Client: Which surface of the target, 30S ribosomal protein S9 from the Microgenomates group, does this minibinder cover?

The target sequence is: MPVKLTLMASTSSNRKIDKIIAAAIGRRKTSVASVRLFSGTGEMTVNGKPISQYFPGPVAKTRYLLPFVTSAVSKYTASIKVHGGGLYGQLDAAVLGLSRALVAAGDKFKSPLRQAGLLTRDSRTRQRRMIGMGGKARRKRQSPKR

The starting binder is: HHHHDHFTEAERRQAIREVKIALRLFRKYGKDLPPEKYERLARAIEAVIEALERGDPGNEELDEMERALPALN

Folding the sequences together gives this model.
Amino acid sequence: MPVKLTLMASTSSNRKIDKIIAAAIGRRKTSVASVRLFSGTGEMTVNGKPISQYFPGPVAKTRYLLPFVTSAVSKYTASIKVHGGGLYGQLDAAVLGLSRALVAAGDKFKSPLRQAGLLTRDSRTRQRRMIGMGGKARRKRQSPKR
Amino acid sequence: HHHHDHFTEAERRQAIREVKIALRLFRKYGKDLPPEKYERLARAIEAVIEALERGDPGNEELDEMERALPALN
């Protein structure tokens, strides 16, 4: 029995159970963010790191605070897991996931977040649905470097 | 070097536009807050926008915006 670990546990601790207030997923392009919202004002984490370390700089901070600013609320913190895409896409996914989690935590946040565009990812609209025009003939195949 | 497009000036301007939209929506939907808290957060968001538009780091303005959020609840 690994005695050191048992001694360090001191199981009589009264640690509060961190309960999930809400959870949501945000997707932007190939980036995915899984958000869990908790009560508290501690700094959010991304992949186990402080969010200010994972997404550094004032532009990033402004963006990940958007859901809270738009909703006028801050008594939640979050644990975020991201994967896929680049850093900027991961930030976009995280913002979407945070916004969705806030709506799940309180219905009153839905209208402002929706009107800010923070609850929808822009569609993948410019799809190649137009390929059906036999238009390969107009495929600008001009030799590029003259 | 070929990394000049990662965080372009256009991406910076896009982020500023998003914060401006958030400010307008906060002014529209946050009016139920106590006036002192409403004004504090609105001013903090405005200060962040102005700092970012000047190209300043905006660290103090962002810190104040972050502090004004908890004051809401």
């Amino acid at each position: 029995m690994p005695v050191k670990l048992t001694l360090m546990a001191s199981t009589s601790s009264n640690r509060k159970i961190d309960k999930i207030i809400a959870a949501a997923i945000g997707r932007r392009k190939t980036s995915v963010a899984s958000v869990r919202l908790f009560s508290g004002t501690g700094e959010m984490t991304v992949n186990g790191k402080p969010i200010s370390q994972y997404f550094p700089g004032p532009v990033a901070k402004t963006r990940y605070l958007l859901p809270f600013v738009t909703s006028a609320v801050s008594k939640y913190t979050a644990s975020i897991k991201v994967h896929g895409g680049g850093l900027y896409g991961q930030l976009d996914a995280a913002v979407l996931g945070l916004s969705r989690a806030l709506v799940a935590a309180g219905d009153k946040f839905k209208s402002p977040l929706r009107q800010a565009g923070l609850l929808t990812r822009d569609s993948r609209t410019r799809q190649r649905r137009m390929i059906g025009m036999g238009g390969k003939a107009r495929r600008k195949r001009q030799s590029p470097k003259r | 070097h070929h990394h000049h497009d990662h965080f372009t000036e256009a991406e910076r301007r896009q982020a500023i536009r998003e914060v401006k939209i958030a400010l307008r929506l906060f002014r529209k939907y946050g009016k139920d807050l106590p006036p002192e808290k409403y004004e504090r957060l609105a001013r903090a968001i405005e200060a962040v926008i102005e700092a970012l538009e000047r190209g300043d780091p905006g660290n103090e303005e962002l810190d104040e915006m972050e502090r004004a959020l908890p004051a809401l609840n």

Consultant: Mainly the target helix running from Pro58 to Thr70, the loop after it, and a second helical patch from Ser111 to Ala116. The binder brings three helices to this surface. All the structures and outcomes here are computed predictions about the interface, not measurements. Each mutant is compared with the template, the best design so far. Changes are always in the binder, and the residues they touch are the target's.

Client: What happens with Leu25 to Phe and Tyr29 to Trp?

Consultant: Both are in helix 1. Leu25 rests on Gln115 and Ala116, while Tyr29 lies against Ser111, Pro112 and Gln115, hydrogen bonding to the last. The mutant is a poorer predicted binder. Phe25 adds Thr70 and Pro112, but Trp29 keeps only Gln115, without the hydrogen bond, and the binder's Phe26 leaves Ala72. The larger rings may fit awkwardly together.

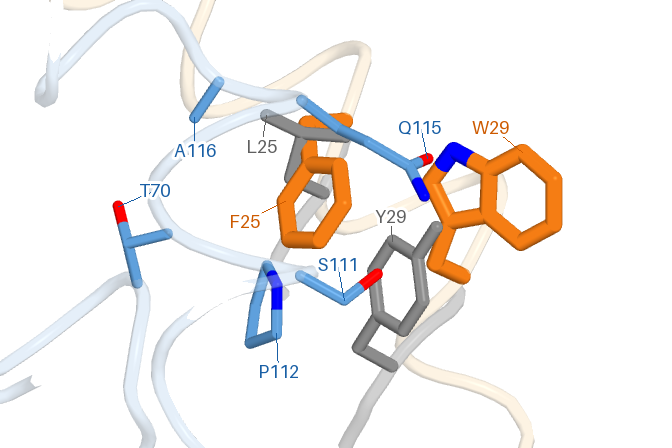
Leu25 to Phe and Tyr29 to Trp near the target's Pro112 and Gln115, with old side chains gray, new ones orange and target residues blue. The close-ups each come from a single predicted structure, whose polar contacts are dashed; a bond that most other predictions lack is treated as absent in the text.

Client: And Arg12 to Ser with Glu18 to Met?

Consultant: In helix 1, Arg12 grazes Val59, and Glu18 forms a salt bridge with Arg63 while touching Leu66. This pair comes out far behind in the prediction, with no reliable binding position. Methionine cannot pair with arginine's charge, a plausible cause, though the serine may contribute.

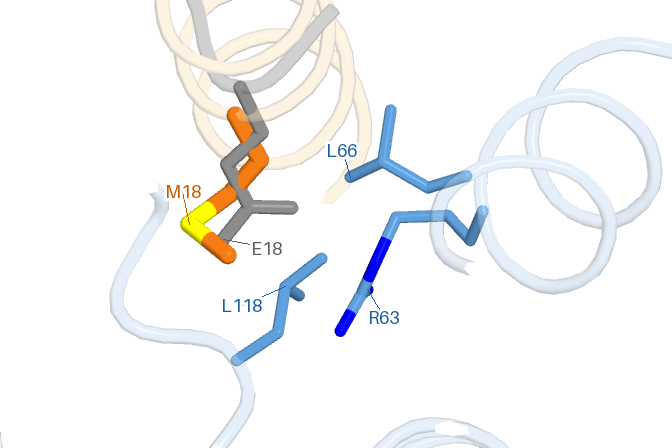
Glu18 to Met beside the target's Arg63 and Leu66.

Client: What about Tyr29 to Ser and Asn73 to Gln?

Consultant: Tyr29 covers the patch around Pro112, and Asn73, the binder's terminal residue, brushes Ser74 and Lys75. The calculation disfavors this mutant. Gln73 lies against both and hydrogen bonds to Ser74, but Ser29 only skims Thr70. Losing the ring's contacts may outweigh that gain in this template.

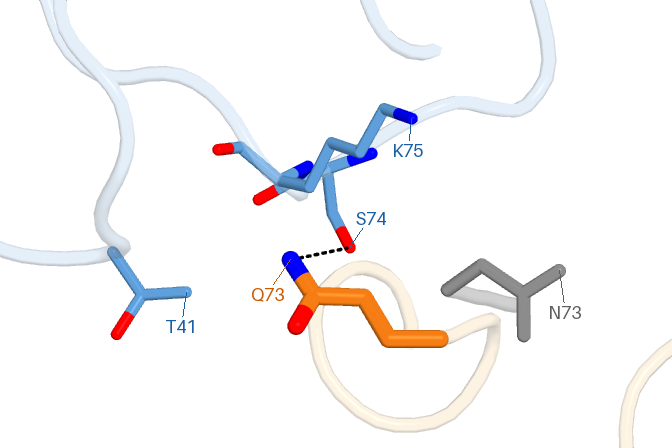
Asn73 to Gln near the target's Ser74 and Lys75.

Client: Suppose we combine Arg12 to Tyr, Glu18 to Gln and Glu66 to Tyr.

Consultant: Arg12 is marginal at Val59, Glu18 pairs with Arg63, and Glu66 in helix 3 pairs with Lys61 and touches Leu65. The mutant is predicted to bind much more weakly, and its placement is uncertain. Removing acids that face basic target residues probably hurts, but the changes cannot be separated.

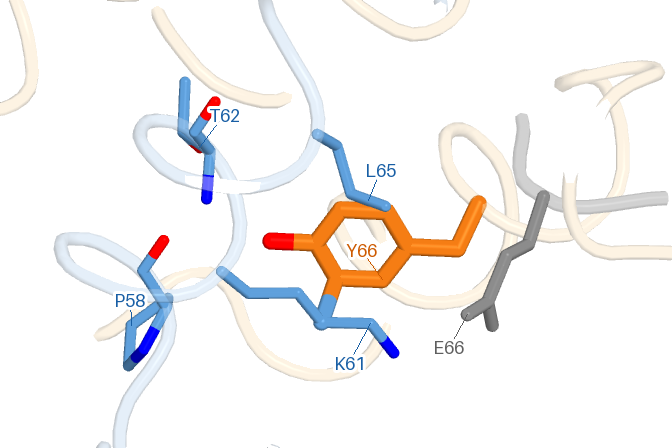
Glu66 to Tyr by the target's Lys61 and Leu65.

Client: How about Ile45 to Asn, Leu62 to Phe and Leu72 to Tyr?

Consultant: Ile45 in helix 2 meets Val69. In helix 3, Leu62 sits against Pro58, Lys61 and Thr62, and Leu72 against Ala72. The result is a far poorer predicted binder, with no dependable complex. A polar amide suits valine badly, and the rings may crowd places that leucine fits.

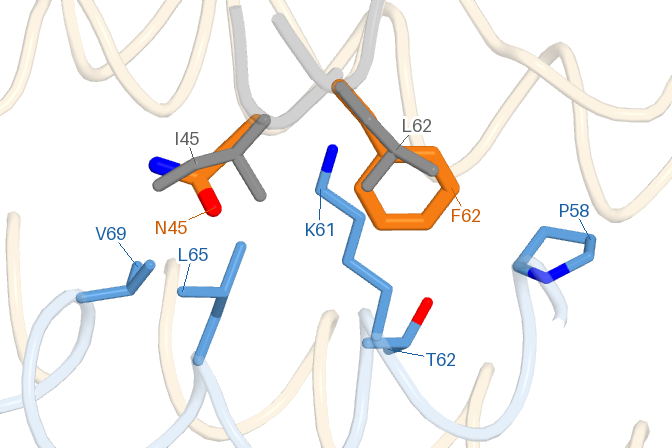
Leu62 to Phe and Ile45 to Asn, with the target's Pro58, Thr62 and Val69.

Client: What does Asn73 to Gln do alone?

Consultant: Asn73 has only light contact with Ser74 and Lys75. The prediction is essentially unchanged. Gln73 finds no lasting partner this time, which points to Tyr29 to Ser as the likely cost in the earlier pair.

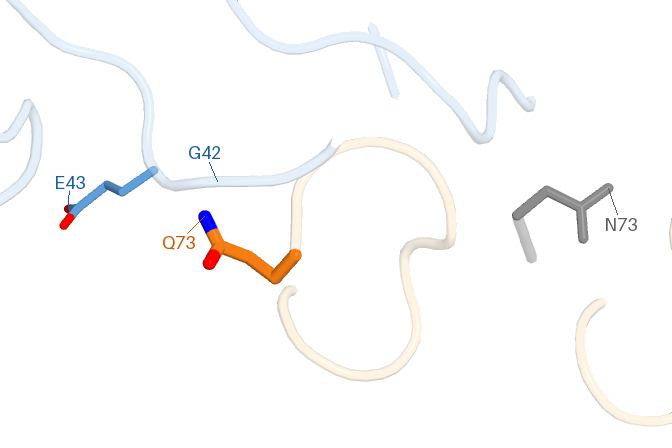
Asn73 to Gln near the target's Gly42 and Glu43, with the old binder overlaid on the new pose.

Client: And Leu52 to Ile?

Consultant: Leu52, in helix 2, leans on Pro58 and Thr62. The change is strongly disfavored by the calculation, which cannot place the binder with confidence. Isoleucine is just as hydrophobic but branches nearer the backbone, so shape probably matters here.

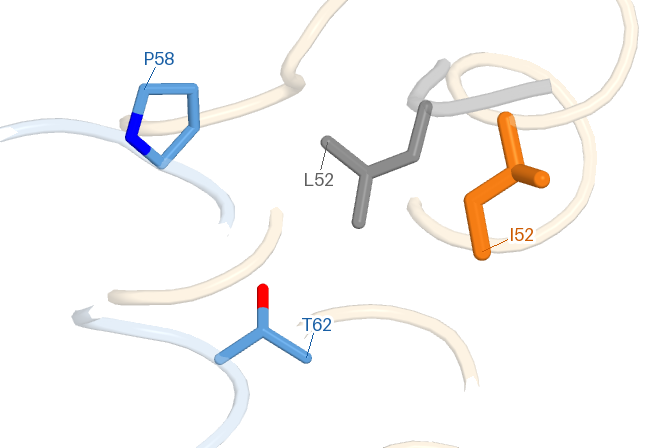
Leu52 to Ile overlaid on the template's pose, by the target's Pro58 and Thr62.

Client: What about Leu69 to Tyr?

Consultant: The binder's Leu69, in helix 3, nestles against Phe68 and Val69 and has a backbone hydrogen bond to Ser74. This mutant comes out behind in the prediction. Tyr69 keeps the hydrophobic partners, adds Ala72 and Val73, and hydrogen bonds to the backbone of Val69, but the Ser74 bond goes. Wider contact need not mean a better fit.

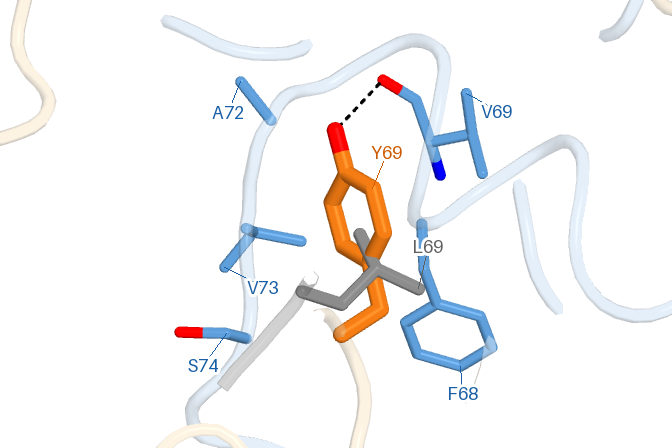
Leu69 to Tyr among the target's Phe68, Val69 and Ser74.

Client: How do Glu18 to Lys and Asn73 to Tyr fare?

Consultant: Glu18 pairs with Arg63, and Asn73 hardly reaches Ser74 and Lys75. Predicted binding is much weaker, and no convincing arrangement emerges. Lysine puts a positive charge opposite arginine, so repulsion is a likely factor.

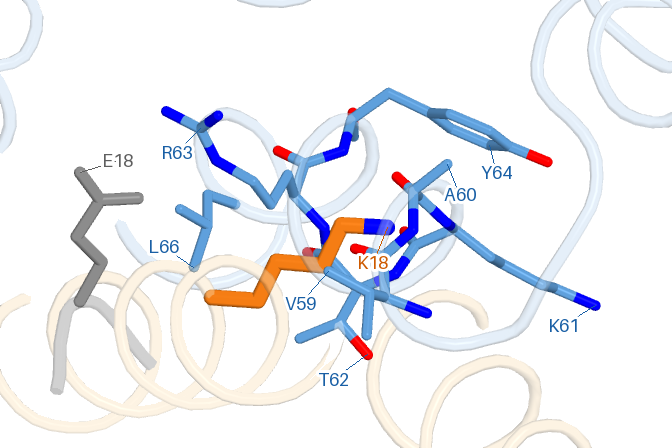
Glu18 to Lys overlaid on the template's pose, near the target's Arg63 and Leu66.

Client: And Asn59 to His?

Consultant: Asn59, in helix 3, has no consistent contact with the target. The mutant is a better predicted binder and becomes the template. His59 has no regular partner either, so the contacts leave the gain unexplained.

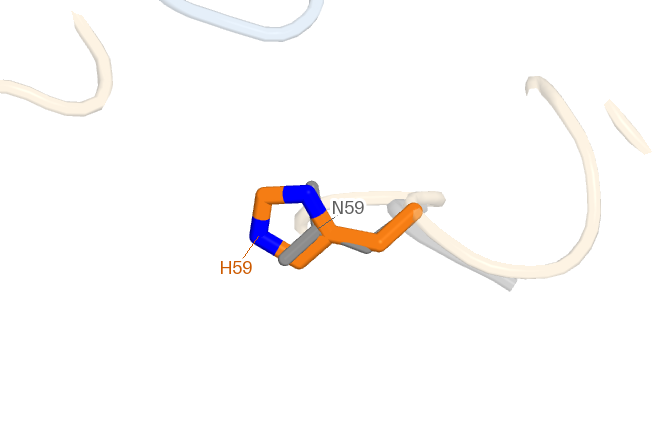
Asn59 to His, with no target residue near enough to draw.

Client: What happens with Tyr29 to Leu?

Consultant: Tyr29 rests on Ser111 and Pro112 and hydrogen bonds to Gln115. The mutant falls far behind in the prediction. Leu29 loses that patch and merely brushes Ser71 and Ala72. In this template, a branched hydrophobic side chain apparently cannot replace the flat ring and its hydroxyl.

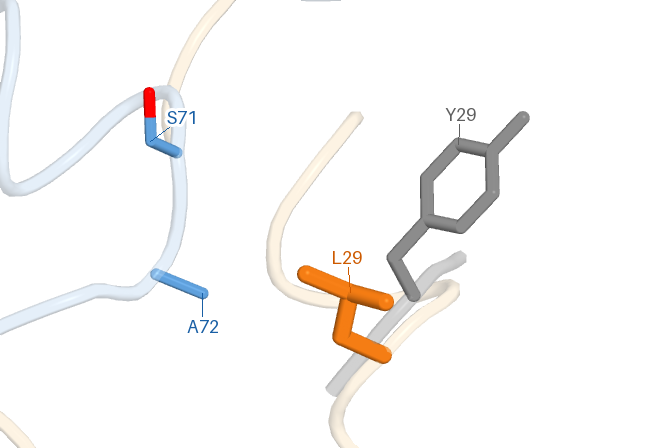
Leu29 in place of Tyr29 near the target's Ser71 and Ala72, with the old binder overlaid on the new pose.

Client: What about Glu18 to Phe with Leu62 to Trp?

Consultant: Glu18 meets Arg63 and Leu66, while Leu62 fits against Pro58, Lys61 and Thr62. The calculation heavily disfavors the pair and yields no trustworthy complex. Lost charge pairing, crowding by tryptophan, or both could be responsible.

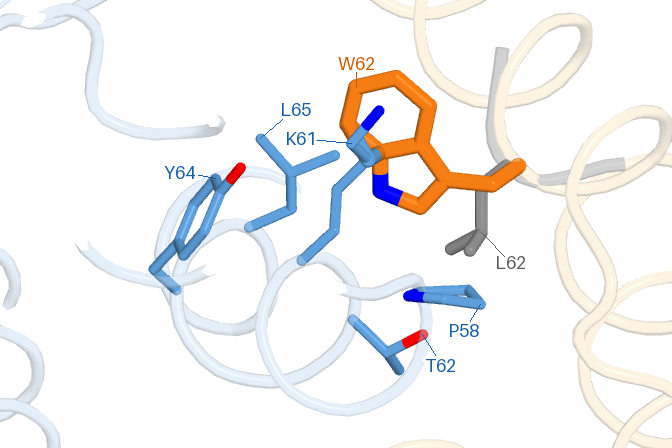
Leu62 to Trp beside the target's Pro58, Lys61 and Thr62.

Client: And Glu18 to Met, Leu52 to His and Leu69 to Pro?

Consultant: Here Glu18 pairs with Arg63, Leu52 touches Thr62, and Leu69 lies on Phe68 and Val69. This is a much poorer predicted binder, without a settled position. Each change is suspect: methionine removes a charge, histidine adds polarity, and proline can break helix 3.

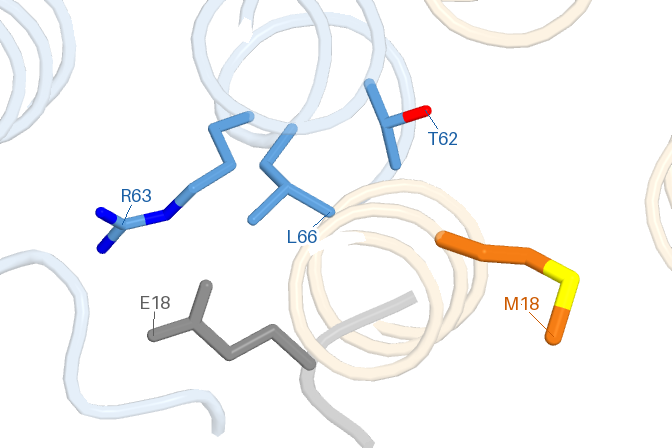
Glu18 to Met overlaid on the template's pose, by the target's Arg63 and Leu66.

Client: How about Val19 to Leu and Leu41 to Gln?

Consultant: Val19, in helix 1, touches Thr62 and Leu66, whereas Leu41, in helix 2, has no stable target contact. The mutant is predicted to bind more tightly and is the new template. Leu19 keeps only Thr62, Gln41 grazes Val69, and the binder shifts. Its Phe7 and Glu11 move from Tyr88 to Pro58 and Val59 respectively, Leu25 gains Pro112, and Ala15 leaves Arg63. The new seating may explain the gain, though neither change can be credited alone.

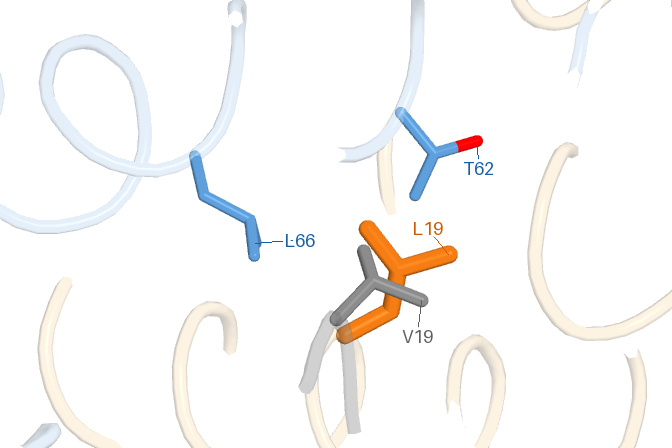
Val19 to Leu near the target's Thr62 and Leu66.

Client: What do Glu18 to Asp and Leu25 to Gln do?

Consultant: In this template Glu18 touches Leu66 without the salt bridge, and Leu25 spans Thr70, Pro112, Gln115 and Ala116. The mutant comes out about level in the prediction, so the template stays. Asp18 retains the charge and Leu66. Gln25 keeps Thr70 and Pro112 and hydrogen bonds to Gln115 and the backbone of Pro112, perhaps offsetting lost hydrophobic contact.

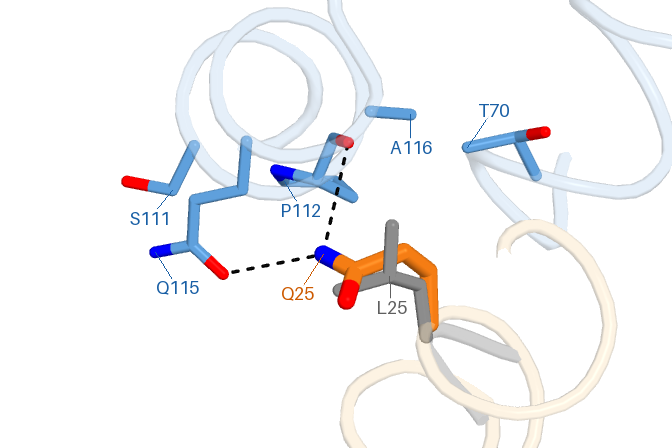
Leu25 to Gln among the target's Thr70, Pro112 and Gln115.

Client: And Ala22 to Ile, Phe26 to Met and Asp63 to Val?

Consultant: In helix 1, Ala22 touches Thr70 and Phe26 touches Ala72. Asp63, in helix 3, forms a salt bridge with Lys61. The mutant is expected to bind far more weakly, with no credible placement. Added bulk at Thr70, the missing ring and the lost charge could each contribute.

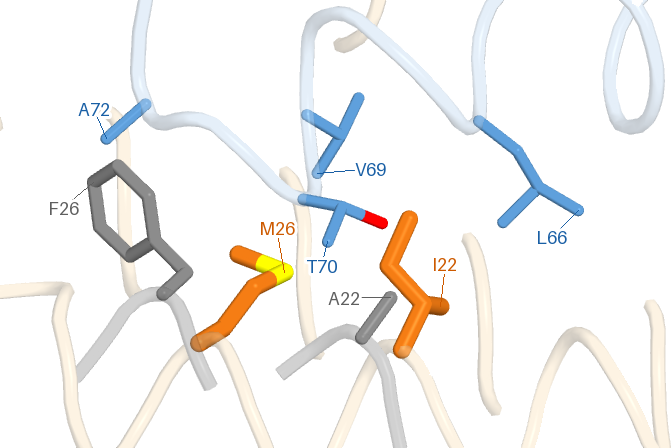
Ala22 to Ile and Phe26 to Met by the target's Thr70 and Ala72.

Client: What about Asp5 to Ser and Tyr29 to Ala?

Consultant: Asp5, in the opening loop, skims Pro58. Tyr29 now hydrogen bonds to Ser111 and Gln115 and rests on Ser111 and Pro112. Predicted binding is about the same, and the template stands. Ser5 still skims Pro58, and Ala29 keeps only Pro112. The contacts do not explain this tolerance, but the shifted binder may depend less on tyrosine.

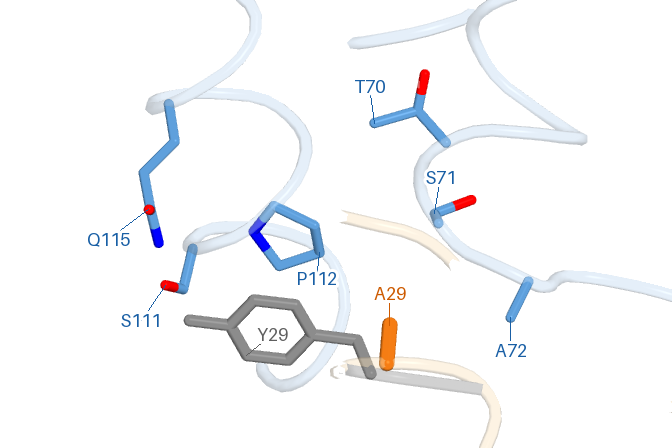
Tyr29 to Ala near the target's Ser111, Pro112 and Gln115.

Client: How do Glu9 to Pro, Val48 to Phe and Pro70 to Ala fare?

Consultant: Glu9 in helix 1 and Val48 in helix 2 have no persistent target contacts, while Pro70 in helix 3 touches Ser74. The calculation favors this mutant, making it the template. Pro9 remains without a partner, Phe48 reaches Thr62, and Ala70 just brushes Ser74. Elsewhere, the binder's Glu18 regains its Arg63 salt bridge and Leu69 its backbone bond to Ser74, although Ala22 loses Thr70, Leu25 loses Pro112 and Leu62 loses Thr62. The ring may fill a gap and alanine may relax the helix, but neither is tested alone.

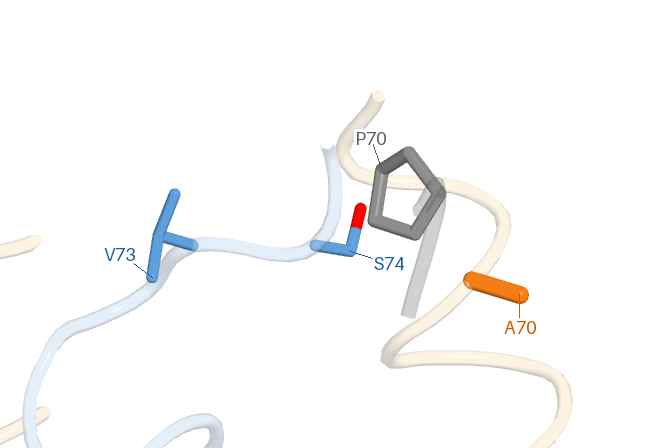
Pro70 to Ala beside the target's Val73 and Ser74.

Client: And Pro9 to Glu with Asn73 to Gln?

Consultant: Pro9 has no regular partner, and Asn73 touches Lys75 and makes a backbone hydrogen bond to Ser74. The calculation finds little difference, so the template is kept. Glu9 also lacks a partner, and Gln73 retains only Lys75. This suggests Pro9 contributed little to the preceding gain.

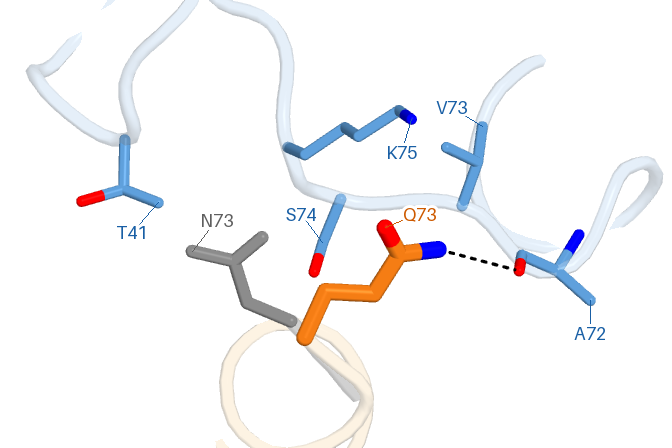
Asn73 to Gln near the target's Ser74 and Lys75.

Client: Which design is best overall, and what does this target want?

Consultant: The best carries Glu9 to Pro, Val19 to Leu, Leu41 to Gln, Val48 to Phe, Asn59 to His and Pro70 to Ala. It is a far better predicted binder than the start, with a confidently modelled interface.

Its sequence is: HHHHDHFTPAERRQAIRELKIALRLFRKYGKDLPPEKYERQARAIEAFIEALERGDPGHEELDEMERALAALN

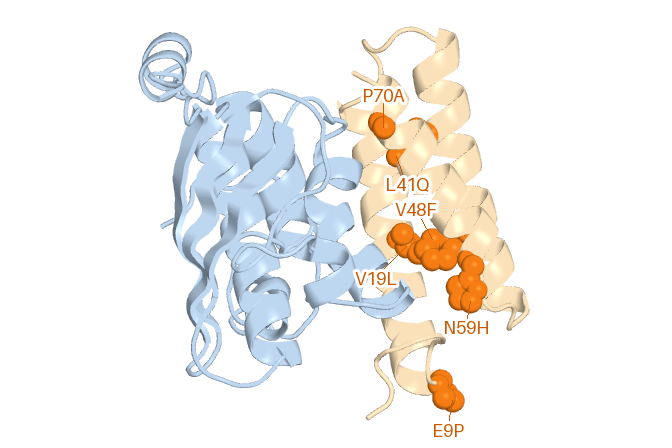
The whole final complex, with the target pale blue, the binder pale orange and side chains that differ from the start as orange spheres.

Consultant: The predictions favor well-fitted hydrophobic side chains along the target's main helix: Leu19 and Phe48 on Thr62, Leu62 on Pro58, and Ile45, Met65 and Leu69 on Val69. Acids belong beside them, with Glu18 facing Arg63 and both Asp63 and Glu66 facing Lys61, though that evidence comes from combined changes.

Near the target's Pro112 and Gln115, the binder's position 25 appears to accept leucine or glutamine, and tyrosine is the safest choice at 29, even if alanine passes in one later template. Binder position 73 tolerates asparagine or glutamine. The predictions argue against isoleucine at 52, tyrosine at 69 and leucine at 29 and, less directly, against aromatic bulk at 62 or stripping the acids that face the target's positive charges.